The starting design was a 94-residue helical minibinder, modelled against a DNA-binding response regulator from Chloroflexota.

Target sequence: MSDANIHPKILVIDDDPAQCDMIAETLSAEGYRVRKANSGAEGLELFKADPPDMVVVDFAMPAMNGIEFVTAMRAIETRRTLVLMVAGYAQGFLAALDVSGGVDSYLIKPILKHDLLARVADLFAGRF

Starting design: SEELVELFNKLFDEFEEYIEEDGMSKKEYKEYIKEFLERLIEKLEEAGLIDEEFLRKFVQAIVDFLQKYGSKGISENFPSKLRKFIEEFFDDNQ

The predicted pose of the binder on its target:
């Protein structure tokens, strides 16, 4: 059952500002309400202040990587938040084998706009 | 190509023999799966059998498969399911 509002909220977390901007702009153009963070710590603060419907988070971030962010986020969420993780393929294999299961879907770099939009739509529709 | 399938079959046969060893923990099994997939990618690239677009699509497909079956990944039939999945991917993508 979808609990999505007219404009689902998405938090994009990526320490590369250019990639963060590209993902955020692509999702905003599709009608999603988007916030940006350039670190896991900033992402966690934004999550607490205004919990999103979905997080799009990069795996390879300094200080707090994407898996560590998801673990911390799951510990404080009040309802299940959808997680799309962006990763290089070496990290993608390891992360996908993680049975603790905090990530709903993965998108392997390089990010193509069509693939990003399709994955986000499938997640909101429950077709992951 | 014949070379792609031949290389894949060789590597997968070696992987299947290896994982049949007694006493393998769940953590060890996951590490062997990861190492096999990394080695497969490396060998396919070294042989010039795949390009970057194929590589991205292949890795994405494998990650989706692993995520779907990862919590179940220690079962007896997981290697045969993985093999079948990769064979079908090769058939679909030449």
């Amino acid at each position: 059952m979808s609990d999505a509002n007219i404009h689902p909220k998405i938090l994009v977390i990526d320490d590369d500002p250019a990639q963060c901007d590209m993902i955020a702009e692509t999702l905003s153009a599709e009608g999603y309400r988007v916030r940006k963070a350039n670190s896991g710590a900033e992402g966690l603060e934004l999550f607490k202040a205004d919990p999103p419907d979905m997080v799009v988070v990069d795996f390879a971030m300094p200080a707090m990587n994407g898996i560590e962010f998801v673990t911390a986020m799951r510990a404080i969420e009040t309802r299940r938040t959808l997680v799309l993780m962006v990763a290089g393929y070496a990290q993608g294999f390891l992360a996908a084998l993680d049975v603790s299961g905090g990530v709903d879907s993965y998108l392997i770099k390089p990010i193509l706009k069509h693939d990003l939009l399709a994955r986000v739509a499938d997640l909101f529709a429950g077709r992951f | 190509s014949e070379e792609l399938v031949e290389l894949f079959n060789k590597l997968f046969d070696e992987f299947e023999e290896y994982i049949e060893e007694d006493g393998m923990s769940k953590k060890e099994y996951k590490e062997y799966i990861k190492e096999f997939l990394e080695r497969l990618i490396e060998k396919l690239e070294e042989a010039g059998l795949i390009d970057e677009e194929f590589l991205r699509k292949f890795v994405q497909a494998i990650v989706d498969f692993l995520q779907k079956y990862g919590s179940k990944g220690i079962s007896e039939n997981f290697p045969s399911k993985l093999r079948k999945f990769i064979e079908e991917f090769f058939d679909d993508n030449q």

Binder helices 2 and 3 lay against a hydrophobic patch formed by target Y89, F93, L94 and L97. Helix 3 also reached the strand carrying target Y106 and I108, with binder Q60 and Q67 hydrogen-bonding to the backbone in and beside it. Binder R56 and D64 formed salt bridges with target D115 and R119, respectively. All structures and binding effects were computed rather than measured, with variants judged by a model's score for the interface.

## Variant 1: V59M

V59M was superior to the starting design by the score and became the running best. In helix 3, valine had touched target Y89, F93 and I108. Methionine kept only Y89, which binder L55 stopped touching. The flexible side chain may have fitted that ring better, but the contacts alone did not explain the gain.

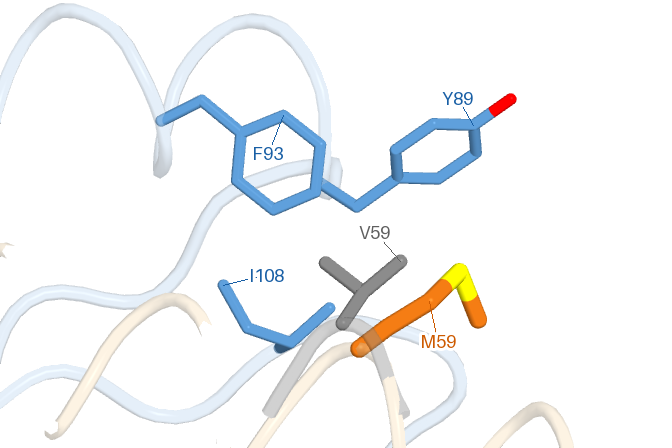
V59M, with the old side chain in gray, the new one in orange and target Y89, F93 and I108 in blue. These views use one predicted model apiece and draw its polar contacts as dashes; the text counts only contacts that most of the models share.

## Variant 2: L66A and G70A

Together, L66A and G70A proved superior to the running best, and both were carried forward. The smaller A66 in helix 3 preserved leucine's contacts with target F93 and L97. In the following loop, A70 rested on target L97, which glycine had only grazed. Packing around target F93 also shifted from binder E38 and I41 to I33 and K34. Neither mutation could be credited separately.

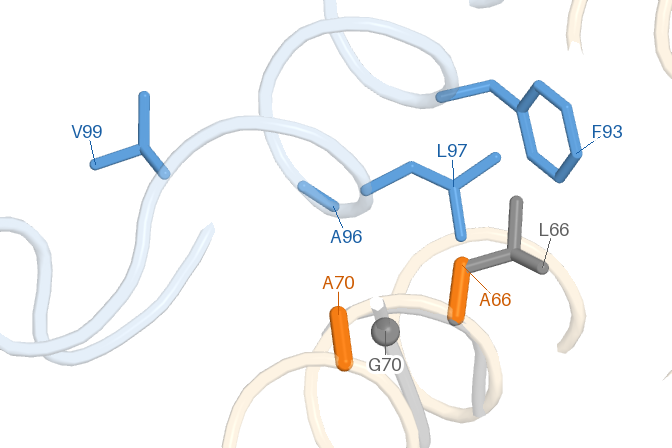
L66A and G70A beside target F93, A96, L97 and V99.

## Variant 3: L37S and R56H

By the score, L37S with R56H was far inferior. In helix 2, serine still met target F93 but offered less nonpolar surface than leucine. In helix 3, arginine had touched target P110 and L112, whereas histidine lay against I108 and P110 and hydrogen-bonded to their backbone. Binder K30 and K34 lost contact with target L97 and F93, respectively, so poorer packing may have outweighed the new bonds.

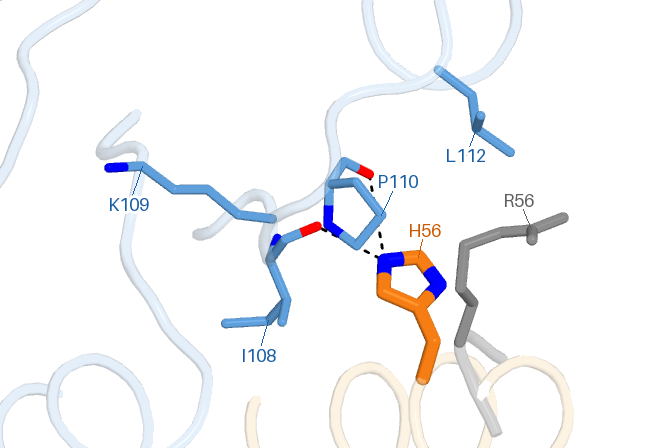
R56H with target I108, K109, P110 and L112.

## Variant 4: E38R and V63I

The variant carrying E38R and V63I was markedly inferior to the running best and could not be placed reliably on the target. Binder E38 had only skimmed target A90, while binder V63 had nestled among target Y89, G92, F93, Y106 and I108. Crowding by isoleucine was plausible, although the arginine could also have been responsible.

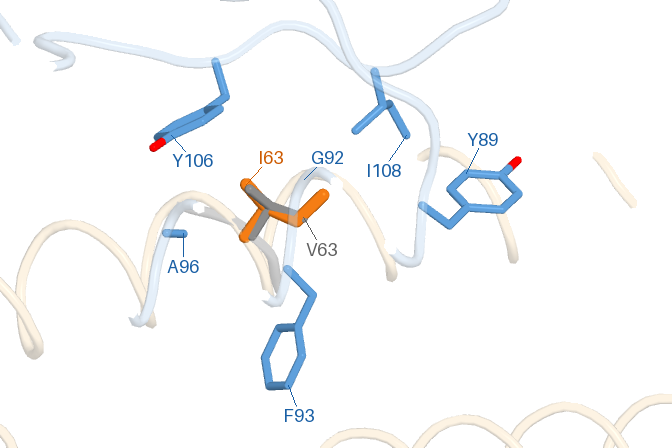
V63I among target Y89, G92, F93, Y106 and I108.

## Variant 5: E38V and S71G

Combining E38V with S71G gave a superior score and a new running best. In helix 2, valine replaced a scarcely engaged glutamate and set a nonpolar side chain against target Y89. In the loop, serine had made no lasting contact, whereas glycine formed a backbone-to-backbone hydrogen bond with target L97, perhaps through its greater conformational freedom. Binder I62 and A70 stopped packing against target Y89 and L97, respectively. Either mutation, or both, could have supplied the gain.

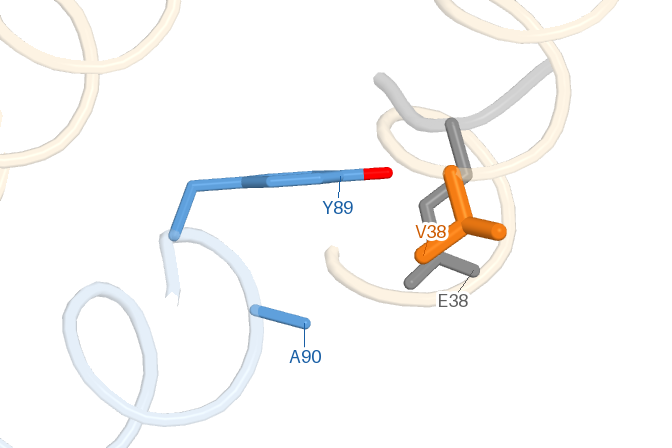
E38V next to target Y89 and A90.

## Variant 6: I33L and Q60N

I33L plus Q60N scored as far inferior. In helix 2, L33 touched target F93 as isoleucine had. Binder N60 still met target I108 but lost glutamine's hydrogen bonds to the Y106 and I108 backbone, along with the R119 contact. The shorter amide probably could not reach the strand, though its effect was not isolated.

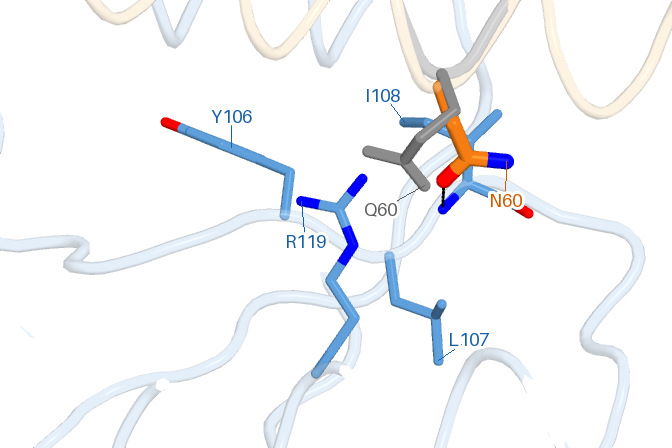
Q60N with target Y106, L107, I108 and R119.

## Variant 7: L37S

On its own, L37S was far inferior to the running best. Leucine had leaned on target F93, and the variant yielded no dependable pose. A small hydroxyl group was presumably a poor partner for that aromatic ring, which could also account for variant 3.

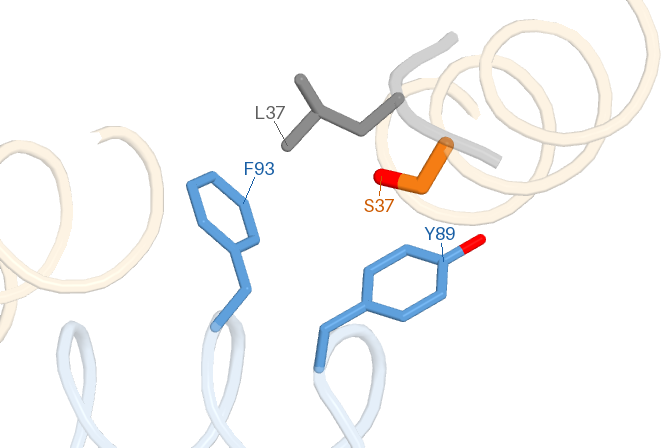
L37S near target Y89 and F93, with the variant laid onto the earlier design's pose.

## Variant 8: Q67L

The score rated Q67L greatly inferior. Leucine kept this helix 3 position in contact with target Y106 but could not reproduce glutamine's hydrogen bonds to the backbone of target V103 and D104. Binder V38 and V63 also came away from target Y89. Nonpolar contact apparently did not replace the amide's anchoring.

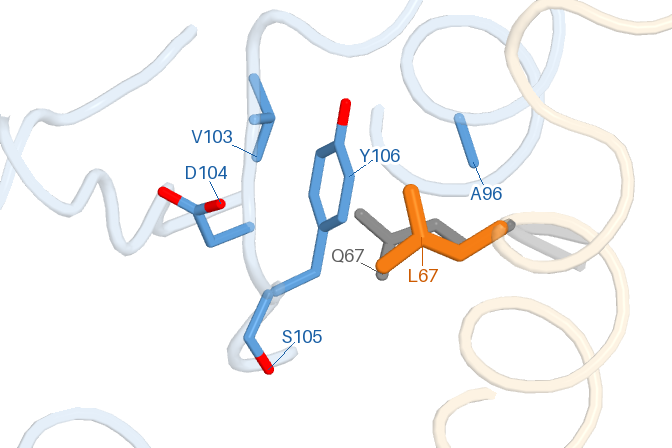
Q67L beside target V103, D104 and Y106.

## Variant 9: R56H and Q67L

Pairing R56H with Q67L produced a variant inferior to the running best. Binder L67 again lacked the hydrogen bonds, though it touched target A96, S105 and Y106. Binder H56 retained arginine's contacts with target P110 and L112 and added hydrogen bonds to the I108 and P110 backbone. The deficit was smaller than with Q67L alone, suggesting partial compensation by histidine.

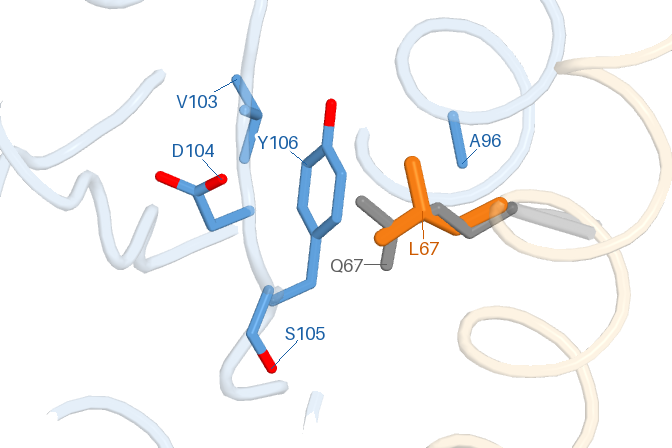
Q67L with target A96, V103, D104, S105 and Y106.

## Variant 10: L37S and D51S

L37S with D51S was inferior by a wide margin. Binder loop position 51 had no persistent target contact before or after. S37 still touched target F93, but binder K30 lost target L97, and binder K34 lost target A90 and F93. Given variant 7, removing the leucine was the likely cause.

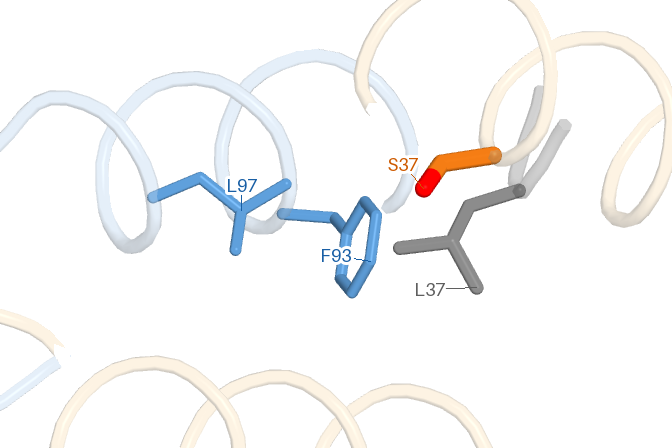
L37S near target F93 and L97, with the old binder laid onto the new pose.

## Variant 11: I33F

I33F came out far inferior by the score. Isoleucine had rested against target F93, whereas phenylalanine found no stable partner. Along helix 2, binder K30, K34 and V38 lost target L97, A90 and Y89, respectively. The bulky ring may have displaced the helix, at a cost that a regained salt bridge between binder R56 and target D115 did not cover.

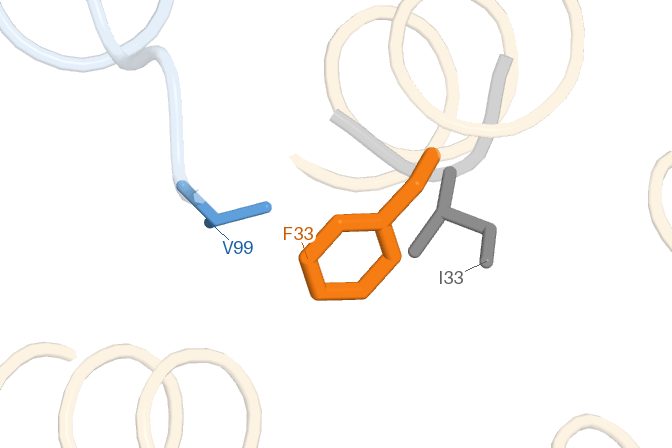
I33F and target V99, with the old binder laid onto the new pose.

## Variant 12: M59N and F78Y

M59N and F78Y together were much inferior to the running best. Binder N59 remained on target Y89, though shorter and more polar than methionine. In binder helix 4, F78 had spanned target F93 and L97, while tyrosine reached only L97. Both mutations brought polar groups to a hydrophobic surface, and either might have been costly.

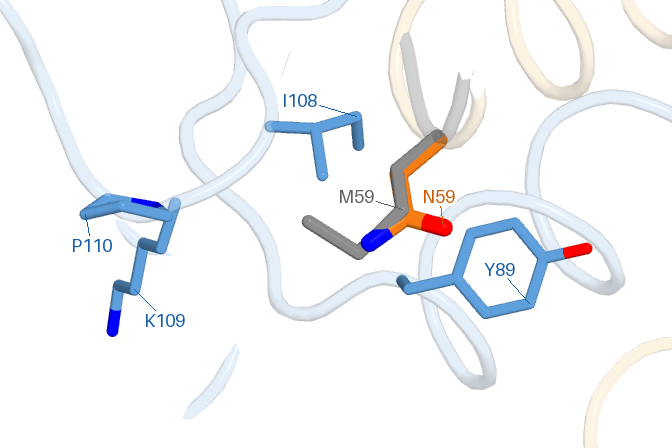
M59N with target Y89, I108, K109 and P110.

## Variant 13: K30L and A70L

A far inferior score followed from K30L with A70L. In helix 2, lysine had lain against target L97 and formed a salt bridge with target D98. Leucine gave up both and met target V99 instead. Binder L70 pressed on target L97, which alanine had merely brushed. The lost charge pair or the added loop bulk may have unsettled helix 2, which shed several other contacts.

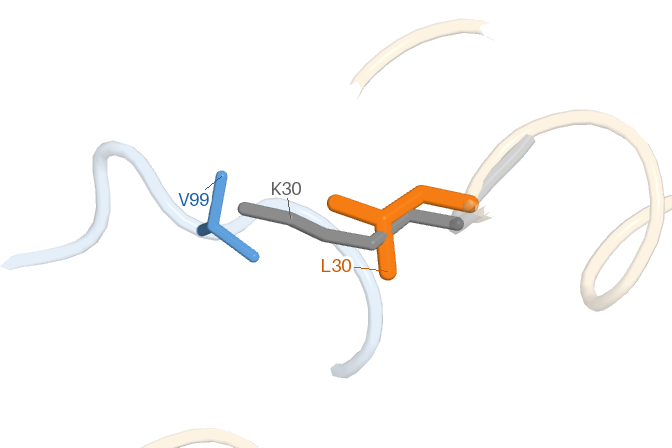
K30L and target V99, with the old binder laid onto the new pose.

## Variant 14: K30V and Q60L

K30V combined with Q60L was also far inferior. No trustworthy pose emerged, leaving the new contacts unknown. Chemically, valine could not keep lysine's salt bridge to target D98, nor leucine the side-chain hydrogen bonds to target Y106 and I108. Either loss might have explained the result.

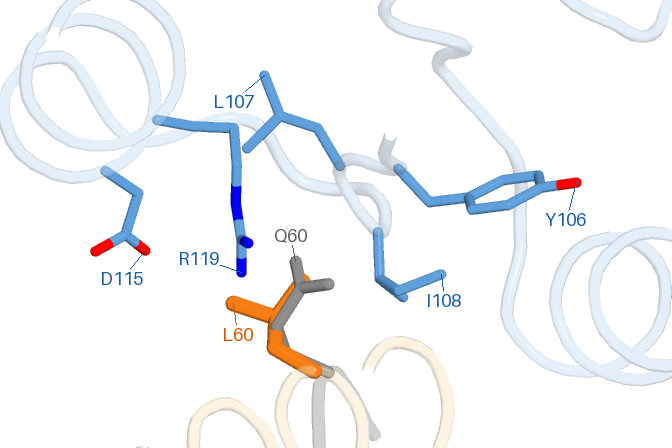
Q60L beside target Y106, I108, D115 and R119.

## Variant 15: I41L and V63Y

Against the running best, I41L with V63Y was sharply inferior, and its placement was uncertain. Binder I41 in helix 2 had touched target Y89, and binder V63 had fitted between the target's helix and strand. As in variant 4, a larger residue may have overfilled that space, but a second mutation again clouded the comparison.

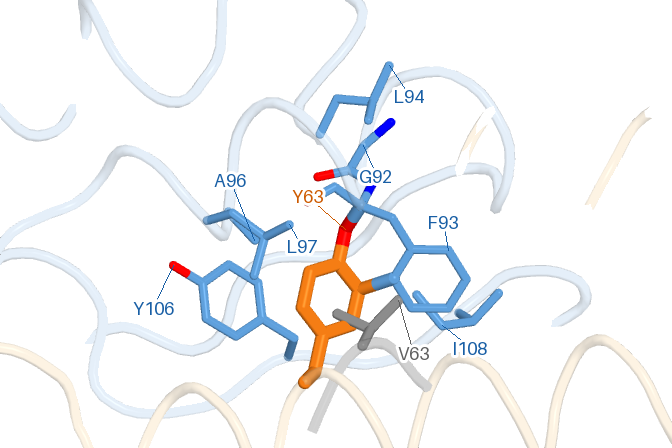
V63Y among target G92, F93, A96, Y106 and I108.

## Variant 16: L37T and M59Y

The L37T and M59Y pair was far inferior by the score. Threonine traded leucine's contact with target F93 for packing and a hydrogen bond with target Y89. Binder Y59 stayed on Y89 as methionine had, while binder F78 lost target F93. Reduced coverage of F93 was a plausible cause, though the two mutations were not separated.

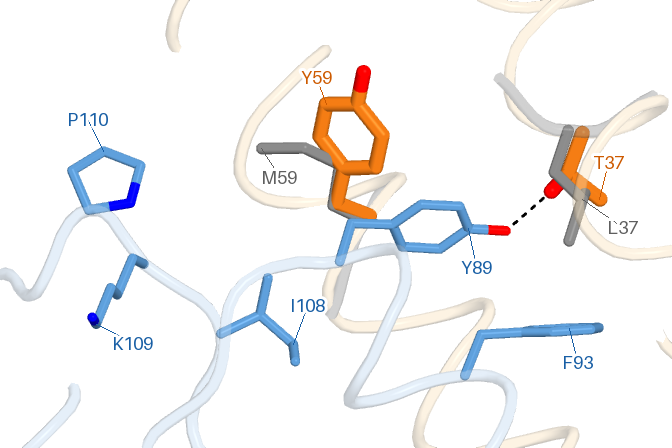
M59Y and L37T with target Y89, F93 and I108.

## Variant 17: K34A and Q67A

K34A with Q67A was inferior to the running best. In helix 2, A34 kept lysine's contacts with target F93 and L94 but lost A90. Binder A67 still touched target Y106, without the hydrogen bonds to target V103 and D104. This fitted the earlier evidence for glutamine, although K34A may have contributed.

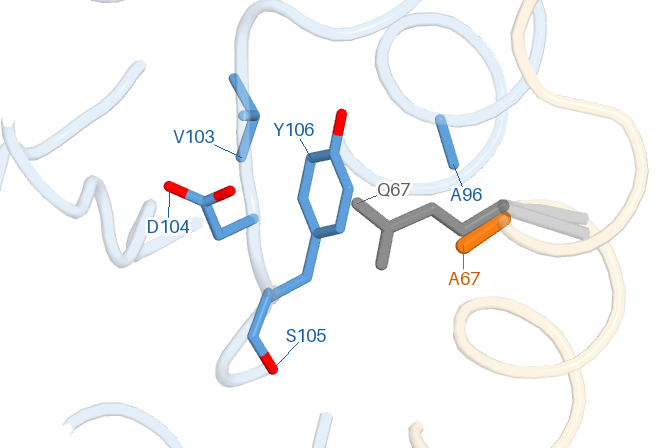
Q67A near target V103, D104 and Y106.

## Variant 18: E31M and Q60R

E31M plus Q60R proved far inferior by the score and gave no reliable pose. Binder E31 in helix 2 had hardly reached target L94, whereas binder Q60 had hydrogen-bonded to the target strand. Arginine is longer and lacks glutamine's acceptor oxygen, making Q60R the likelier, though unproven, cause.

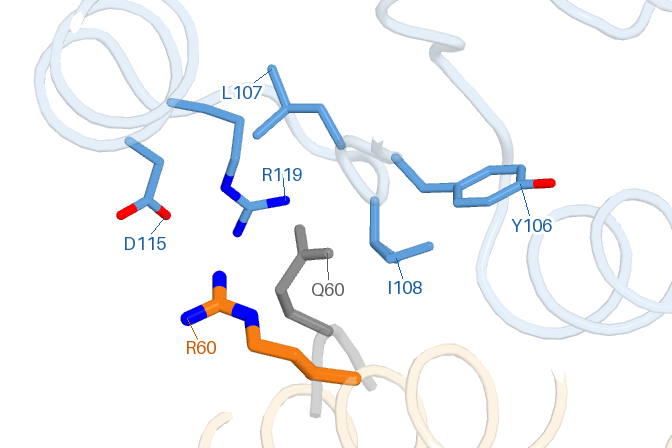
Q60R with target Y106, I108, D115 and R119.

## Final design

Variant 5 was the best overall, carrying V59M, L66A, G70A, E38V and S71G. It was far superior to the starting design by the score, and its interface was predicted with confidence.

Final sequence: SEELVELFNKLFDEFEEYIEEDGMSKKEYKEYIKEFLVRLIEKLEEAGLIDEEFLRKFMQAIVDFAQKYAGKGISENFPSKLRKFIEEFFDDNQ

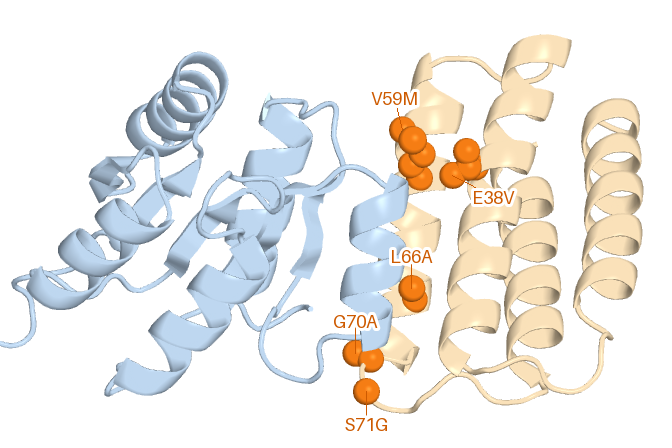
The final complex, with the target in pale blue, the binder in pale orange and side chains that differ from the start as orange spheres.

The predictions favored closely fitted nonpolar side chains over target Y89, F93 and L97. Binder V38, I41 and M59 met Y89, binder I33, L37 and I62 met F93, and binder A66 and F78 spanned F93 and L97. The binder's compact V63 sat between this patch and the strand. Single mutations supported methionine over valine at 59, leucine over serine at 37 and isoleucine over phenylalanine at 33.

Around that core, the predictions favored glutamines at binder positions 60 and 67, hydrogen-bonded to the target backbone, with the more direct evidence at 67. The best model also joined binder G71 to the backbone of target L97 and paired binder K30 and D64 with target D98 and R119, although D64 was never varied.

For predicted binding, the binder changes to avoid were small polar residues at 37, an aromatic ring at 33 and loss of the amide at 67. Paired mutations argued, less firmly, against replacing Q60 or K30, enlarging V63, or adding polarity at 59 and 78.